Mutating a minibinder against HPr

The target was the phosphocarrier protein HPr from Clostridia.

Target sequence: MQQIKVKIKFKEGLHARPAVQLIKLTKGFLSAITLEKDEKIVSAGSIMAILGACIVYGDEIIVRAEGADEEKAIQELEKYFS

Starting binder sequence: SARERREYVEALQESLRERAGEFSRAQLRRILRELEGALGEGDDRAFFARIVEIFERHGLTEALPSINAARAYLAQ

Modelled complex:
Amino acid sequence: MQQIKVKIKFKEGLHARPAVQLIKLTKGFLSAITLEKDEKIVSAGSIMAILGACIVYGDEIIVRAEGADEEKAIQELEKYFS
Amino acid sequence: SARERREYVEALQESLRERAGEFSRAQLRRILRELEGALGEGDDRAFFARIVEIFERHGLTEALPSINAARAYLAQ
């Protein structure tokens, strides 16, 4: 399992376009991707879960990848959130 | 844009299918069909208003704050 802590720099938050882009990115990984805000953990492969987490501009979240390509997935996710 | 609206609906539909056990088959089919119908609105403001209406009618309240944020952002 690999993880990083990121700060959300999308002014619109993880809603609409960034949320769809994250879904598309996670479909390219073999690893299961999760987002944690405070104590709430949601799958990054489900837009309904992402929207329910209400992740907004400036939030700090933990991104976790667990699977065969977890190191590559975390590297790509770090770039996406930077 | 029309492509971005289509992508959003497809993501919503996929996510709801993964949660199919939370709905009757008839209810899920109705929700998926109504979401497809929202693509007929032709602009982002009407589109997101339609999505909110669908979610409210079917009790999908957990995502409403985020969808309403998308409405507000795209209205700028």

All structures and outcomes here were predicted by computer, and none was measured in an experiment.

Trial 1 was p.Glu4Trp, in the binder's first helix, where Glu4 formed a salt bridge with target Arg17. Were the binder to take on this mutation, the prediction went, binding would improve. Trp4 lay against target Ala16 and Arg17, its broad ring probably covering enough surface to outweigh the lost charge pair. Binder Ser15 also gained a hydrogen bond to the target's Ile47 backbone. This became the working design.

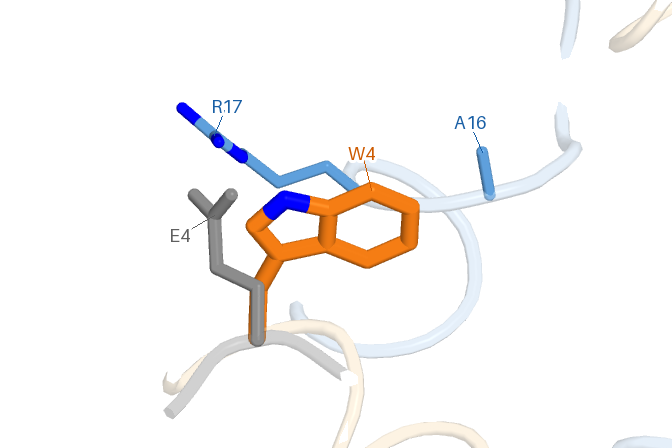
Binder p.Glu4Trp beside target Ala16 and Arg17, with the old side chain gray, the new one orange and target residues blue. Here and below, any dashes link polar atoms that lie close in one sampled model; some don't hold up in repeat predictions, and the text doesn't count them.

Trial 2 was p.Phe55Tyr + p.Tyr73Lys. In the binder's third helix, Phe55 rested on target Met48, and in its fourth, Tyr73 met target Lys11 and Glu12. The pair seemed to diminish predicted affinity sharply. The variant could not be placed reliably on the target, so its contacts were unknown. Either a hydroxyl beside a greasy methionine or the loss of the ring at 73 could have been responsible.

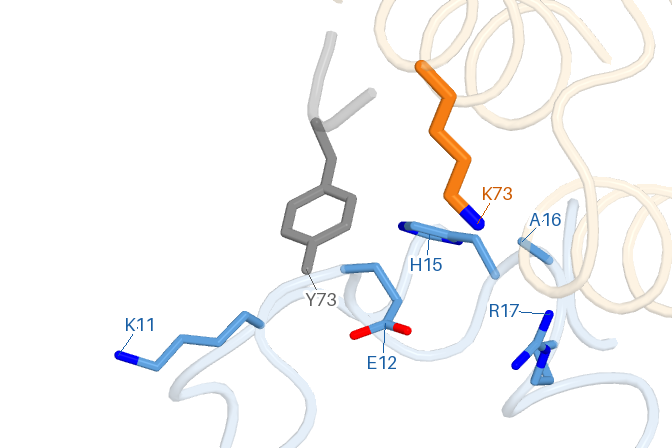
Binder p.Tyr73Lys, overlaid on the earlier design's pose, with target Lys11, Glu12, His15, Ala16 and Arg17.

Trial 3 put p.Glu62Pro in the fourth helix, where Glu62 only grazed target Met48, Leu51 and Gly52. Here was the verdict: the variant was expected to bind worse. Pro62 still brushed target Leu51 and Gly52, and binder Ile67 picked up target Leu51, so the contacts explained little. Proline restricts the backbone, and losing the glutamate may also have mattered.

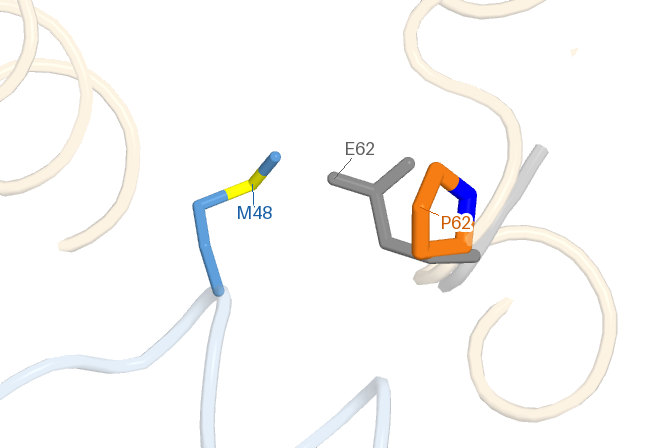
Binder p.Glu62Pro with target Met48.

Trial 4 combined p.Leu12Val + p.Glu62Leu, changing that same glutamate along with first-helix Leu12, which sat against target Ile47 and Met48. The variant was predicted to associate less readily than the working design. Val12 reached only target Ile47, while binder Tyr8 lost target Ala16 and binder Ala63 lost target Met48. The shorter valine may have loosened the hydrophobic packing, though its effect could not be separated from that of Leu62.

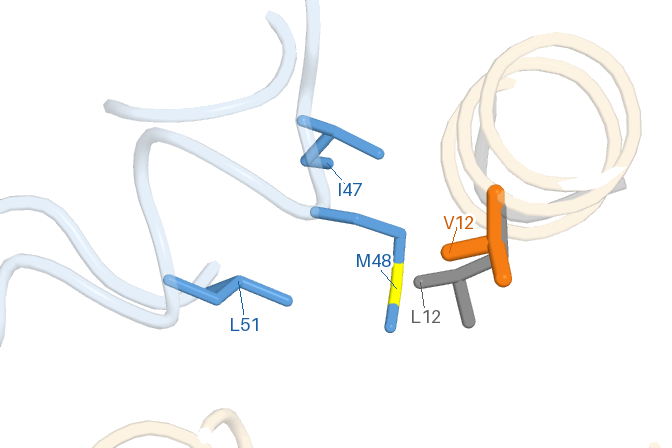
Binder p.Leu12Val with target Ile47, Met48 and Leu51.

Trial 5 was p.Ala70Ser, at a fourth-helix alanine just within reach of target His15 and Ala16. Carrying it, the binder was modelled to bind like the working design. Ser70 skimmed the same residues, presumably because serine is scarcely larger than alanine. The mutation was not kept.

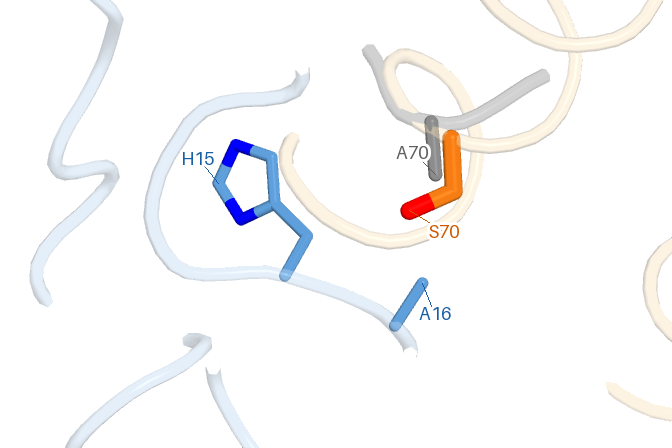
Binder p.Ala70Ser with target His15 and Ala16.

Trial 6 tried p.Ala70Tyr at the same lightly touching alanine. With this mutation, the computed result was an improvement in binding. Tyr70 spread across target Glu12, His15 and Ala16, suggesting that a large side chain could bridge a gap that alanine and serine left open. Elsewhere, binder Glu7 gained target Val20, binder Ile67 gained target Leu51, and binder Ser66 shifted its packing from target His15 to Cys54. Tyr70 joined Trp4 in the working design.

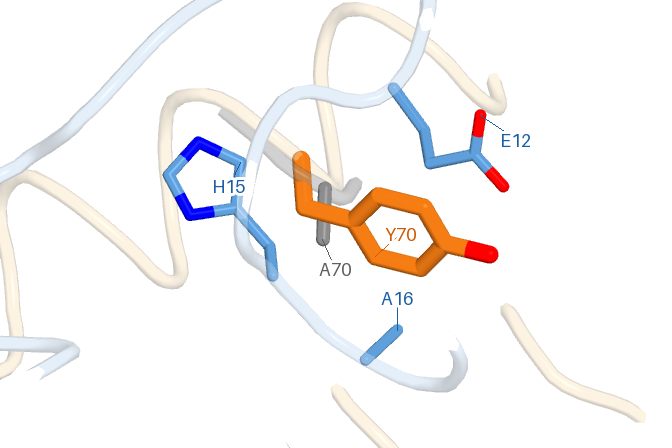
Binder p.Ala70Tyr with target Glu12, His15 and Ala16.

Trial 7 was p.Ser1Ala + p.Phe48Arg. Ser1, at the binder's tip, grazed target Arg17, while third-helix Phe48 leaned on target Ala16. In the model, these mutations appeared to cut affinity severely. Ala1 made no lasting contact, and Arg48 kept target Ala16 while adding a salt bridge to target Glu12. However, binder Glu7 lost target Val20, binder Leu12 lost target Met48, and binder Ser15 lost its hydrogen bond to target Ser46. Swapping a ring for a charge may have unsettled the interface, but neither mutation was tried alone.

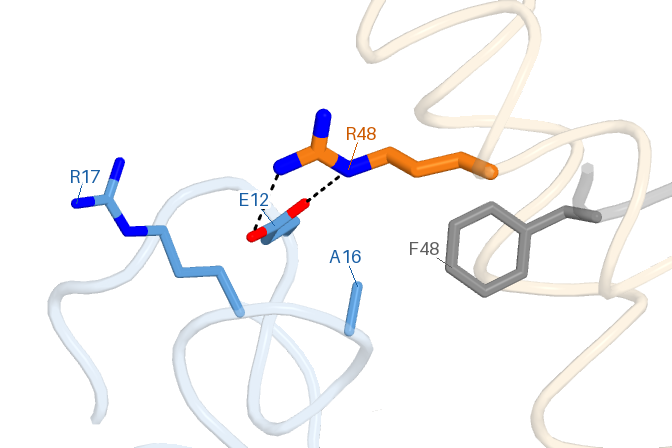
Binder p.Phe48Arg with target Glu12, Ala16 and Arg17.

Trial 8 made p.Arg19His in the first helix, where Arg19 had only a glancing contact with target Met48. The upshot was that the variant was predicted to bind far worse. His19 brushed target Ser46 and the whole binder shifted. Its Leu16 and Phe23 now met target Met48, while its Phe48 and Phe55 came away from target Ala16 and Met48, respectively. The arginine may have supported the original pose, though its faint contact did not show how.

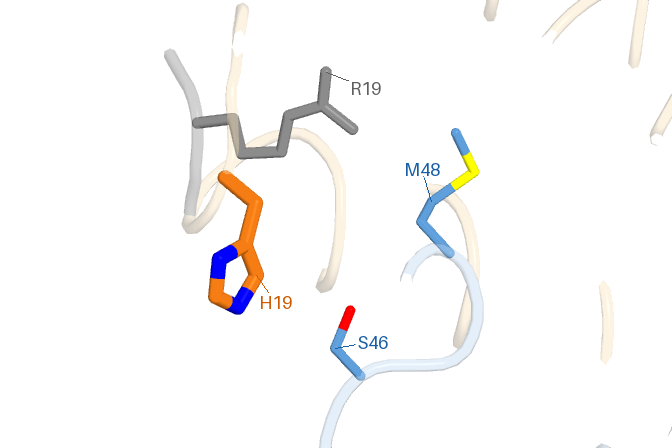
Binder p.Arg19His with target Ser46 and Met48.

Trial 9 was p.Ser15Ala. This first-helix serine hydrogen-bonded to target Ser46 and the backbone of target Ile47, and lay against target Met48. The variant was computed to associate about as readily as the working design. Ala15 kept only the methionine contact. The hydrogen bonds apparently added little, as can happen when polar groups bond equally well with water. The binder retained Ser15.

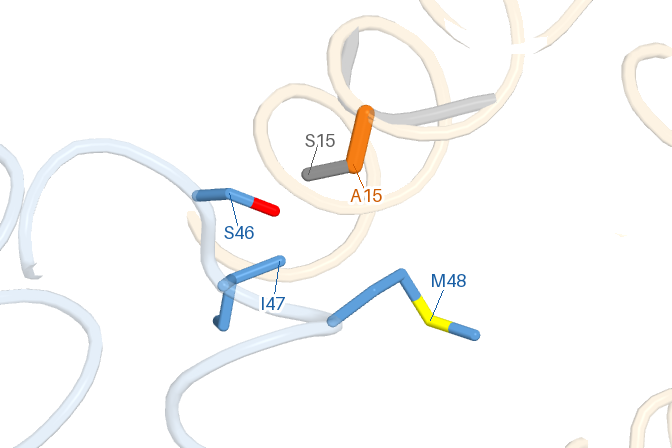
Binder p.Ser15Ala with target Ser46, Ile47 and Met48.

Trial 10 changed the fourth helix with p.Ala69His + p.Tyr73His. Ala69 had skimmed target His15, and Tyr73 had covered target Lys11 and Glu12. Carrying both mutations, the binder was expected to bind far worse than the working design. Neither histidine held a steady contact, and the pose moved, bringing binder Arg3 near the similarly charged target Lys24. Crowding at 69 or lost packing at 73 might have driven the move.

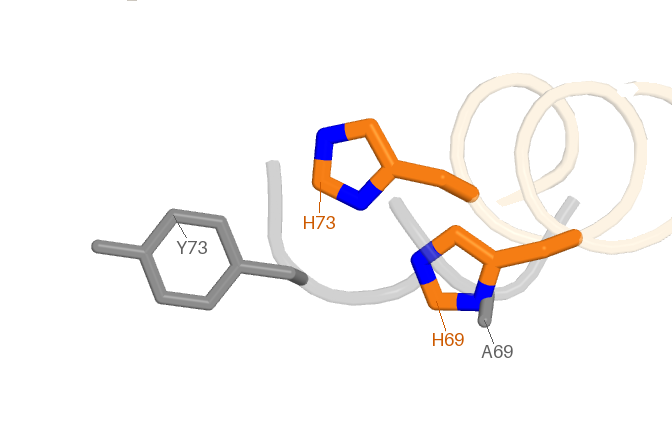
Binder p.Ala69His + p.Tyr73His, with the old binder overlaid on the new pose and no target residue near enough to draw.

Trial 11 was p.Tyr8Ile, at a first-helix tyrosine nestled among target Ala16, Val20 and Ile47. Were the binder to adopt it, the predicted result would be a large loss of binding. Ile8 kept target Ala16 and Val20 but missed Ile47, and other contacts fell away, including that of binder Phe48 with target Ala16. A short, branched side chain probably could not span the patch as the ring had.

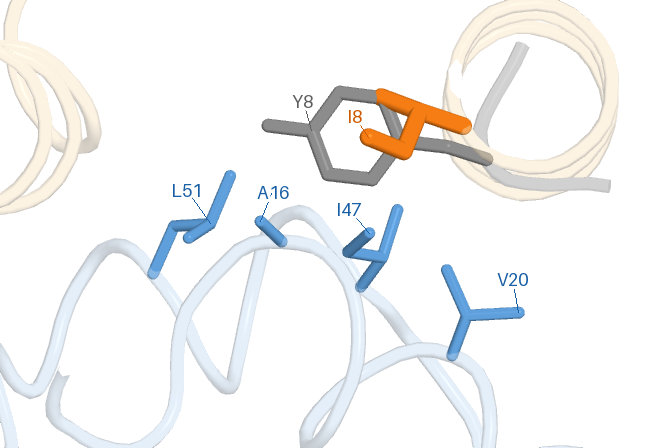
Binder p.Tyr8Ile with target Ala16, Val20, Ile47 and Leu51.

Trial 12 was p.Glu7Met. In the first helix, Glu7 touched target Val20 and Lys24 and formed a salt bridge with the lysine. The mutation seemed to leave modelled affinity intact. Met7 held on to target Val20 alone, so the salt bridge was perhaps worth little, or hydrophobic contact made up for it. The working design kept Glu7.

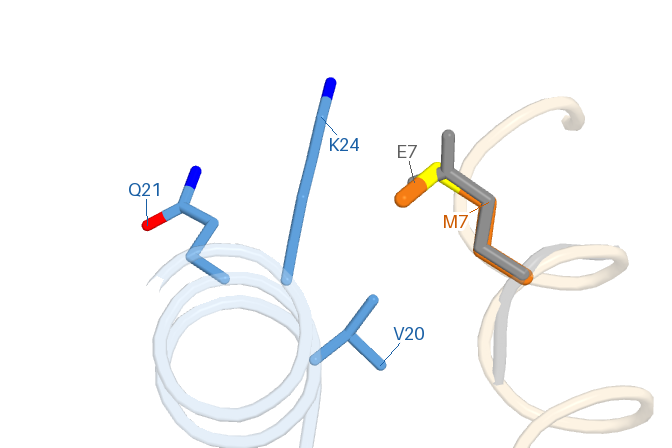
Binder p.Glu7Met with target Val20, Gln21 and Lys24.

Trial 13, p.Tyr8Phe, returned to the tyrosine lying on target Ala16, Val20 and Ile47. As for this variant, it was predicted to bind worse. Phe8 kept target Val20 and Ile47 but traded Ala16 for Leu51. The setback was smaller than with isoleucine, suggesting that the ring did part of the job and the hydroxyl helped position it.

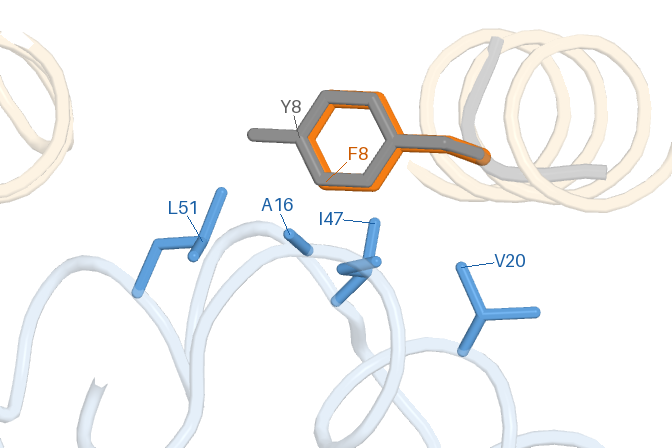
Binder p.Tyr8Phe with target Ala16, Val20, Ile47 and Leu51.

Trial 14 was p.Ala11Leu + p.Ile67Leu. First-helix Ala11 touched target Ile47, and fourth-helix Ile67 touched target Leu51. The variant was modelled to associate more readily than the working design. Leu11 reached target Val20 and Ile23 as well as Ile47, while Leu67 stayed on target Leu51. Binder Tyr8 gained a hydrogen bond to the target's His15 backbone, although binder Leu12 and Ala63 lost target Met48. Fuller coverage of the hydrophobic patch was a plausible reason, but neither leucine could be credited alone. Both were carried forward.

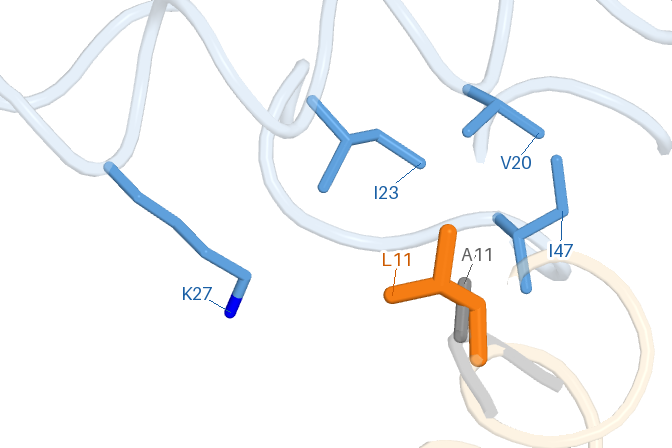
Binder p.Ala11Leu with target Val20, Ile23, Lys27 and Ile47.

Trial 15 was p.Tyr73Phe, at the fourth-helix ring resting on target Lys11 and Glu12. Carrying it, the binder was predicted to bind much like the working design. Phe73 had the same partners, so the hydroxyl looked dispensable here, unlike at position 8. The binder kept its tyrosine.

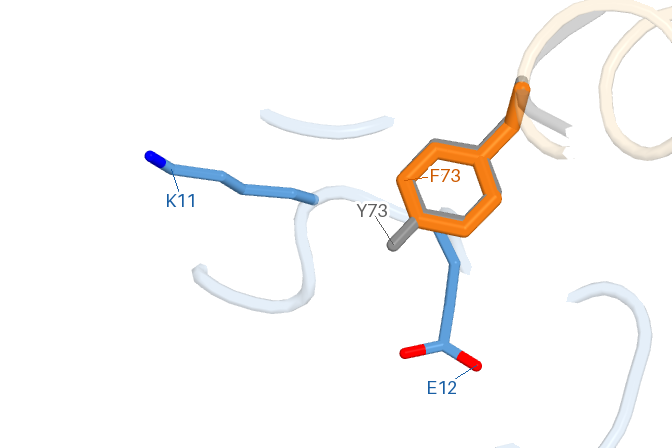
Binder p.Tyr73Phe with target Lys11 and Glu12.

Trial 16 was p.Trp4Glu + p.Tyr70Leu. Binder Trp4 lay on target Ala16 and Arg17, and binder Tyr70 on target Glu12, His15 and Ala16. Were the binder to take on both, the expected result would be about no change in binding. Glu4 restored the salt bridge to target Arg17, and Leu70 kept target His15 and Ala16. Binder Ser15 and Ser66 gained hydrogen bonds to the target's backbone, though Ser66 lost its bond to target His15. These exchanges may have offset the loss of the rings, which seemed not to be essential in this setting. The pair was not adopted.

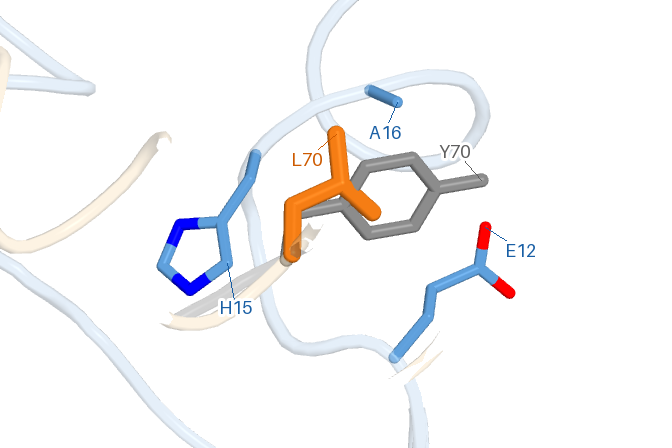
Binder p.Tyr70Leu with target Glu12, His15 and Ala16.

The best design overall was the one from trial 14, carrying p.Glu4Trp + p.Ala11Leu + p.Ile67Leu + p.Ala70Tyr. It was predicted to bind far better than the starting binder, and its interface was modelled with confidence.

Final binder sequence: SARWRREYVELLQESLRERAGEFSRAQLRRILRELEGALGEGDDRAFFARIVEIFERHGLTEALPSLNAYRAYLAQ

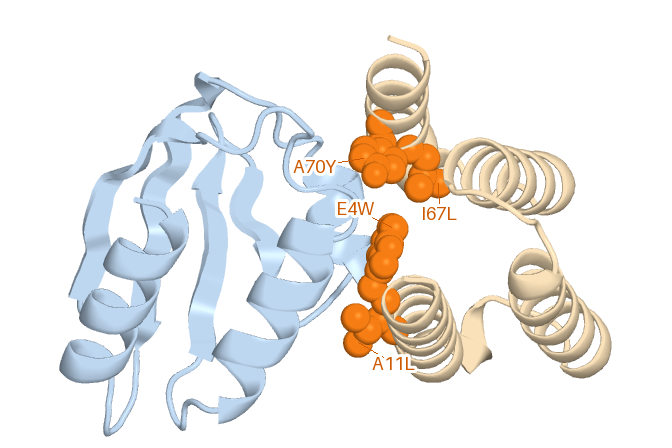
The whole final complex, with the target pale blue, the binder pale orange and side chains that differ from the start as orange spheres.

Against this target, the predictions favored broad hydrophobic coverage. On the binder's first helix, that meant tyrosine at 8 and leucines at 11 and 12 over the patch formed by target Ala16, Val20, Ile23 and Ile47. Binder Phe48 and Phe55 covered target Ala16 and Met48, while binder Ser66 and Leu67 met target Leu51. The leucines at 11 and 67 were only tried together. Around target Lys11 to Arg17, the predictions favored tryptophan at 4, a large side chain at 70 and tyrosine or phenylalanine at 73, though glutamate at 4 paired with leucine at 70 served about as well.

The polar contacts of binder Glu7 and Ser15 were replaceable, and a new salt bridge was no guarantee of better predicted binding. The predictions argued against replacing binder Tyr8, or putting histidine at 19 or proline at 62, even though the original residues at those last positions hardly met the target. With less certainty, because the mutations came in pairs, they also disfavored shortening binder Leu12, making 48 or 55 more polar, and placing lysine or histidine at 73.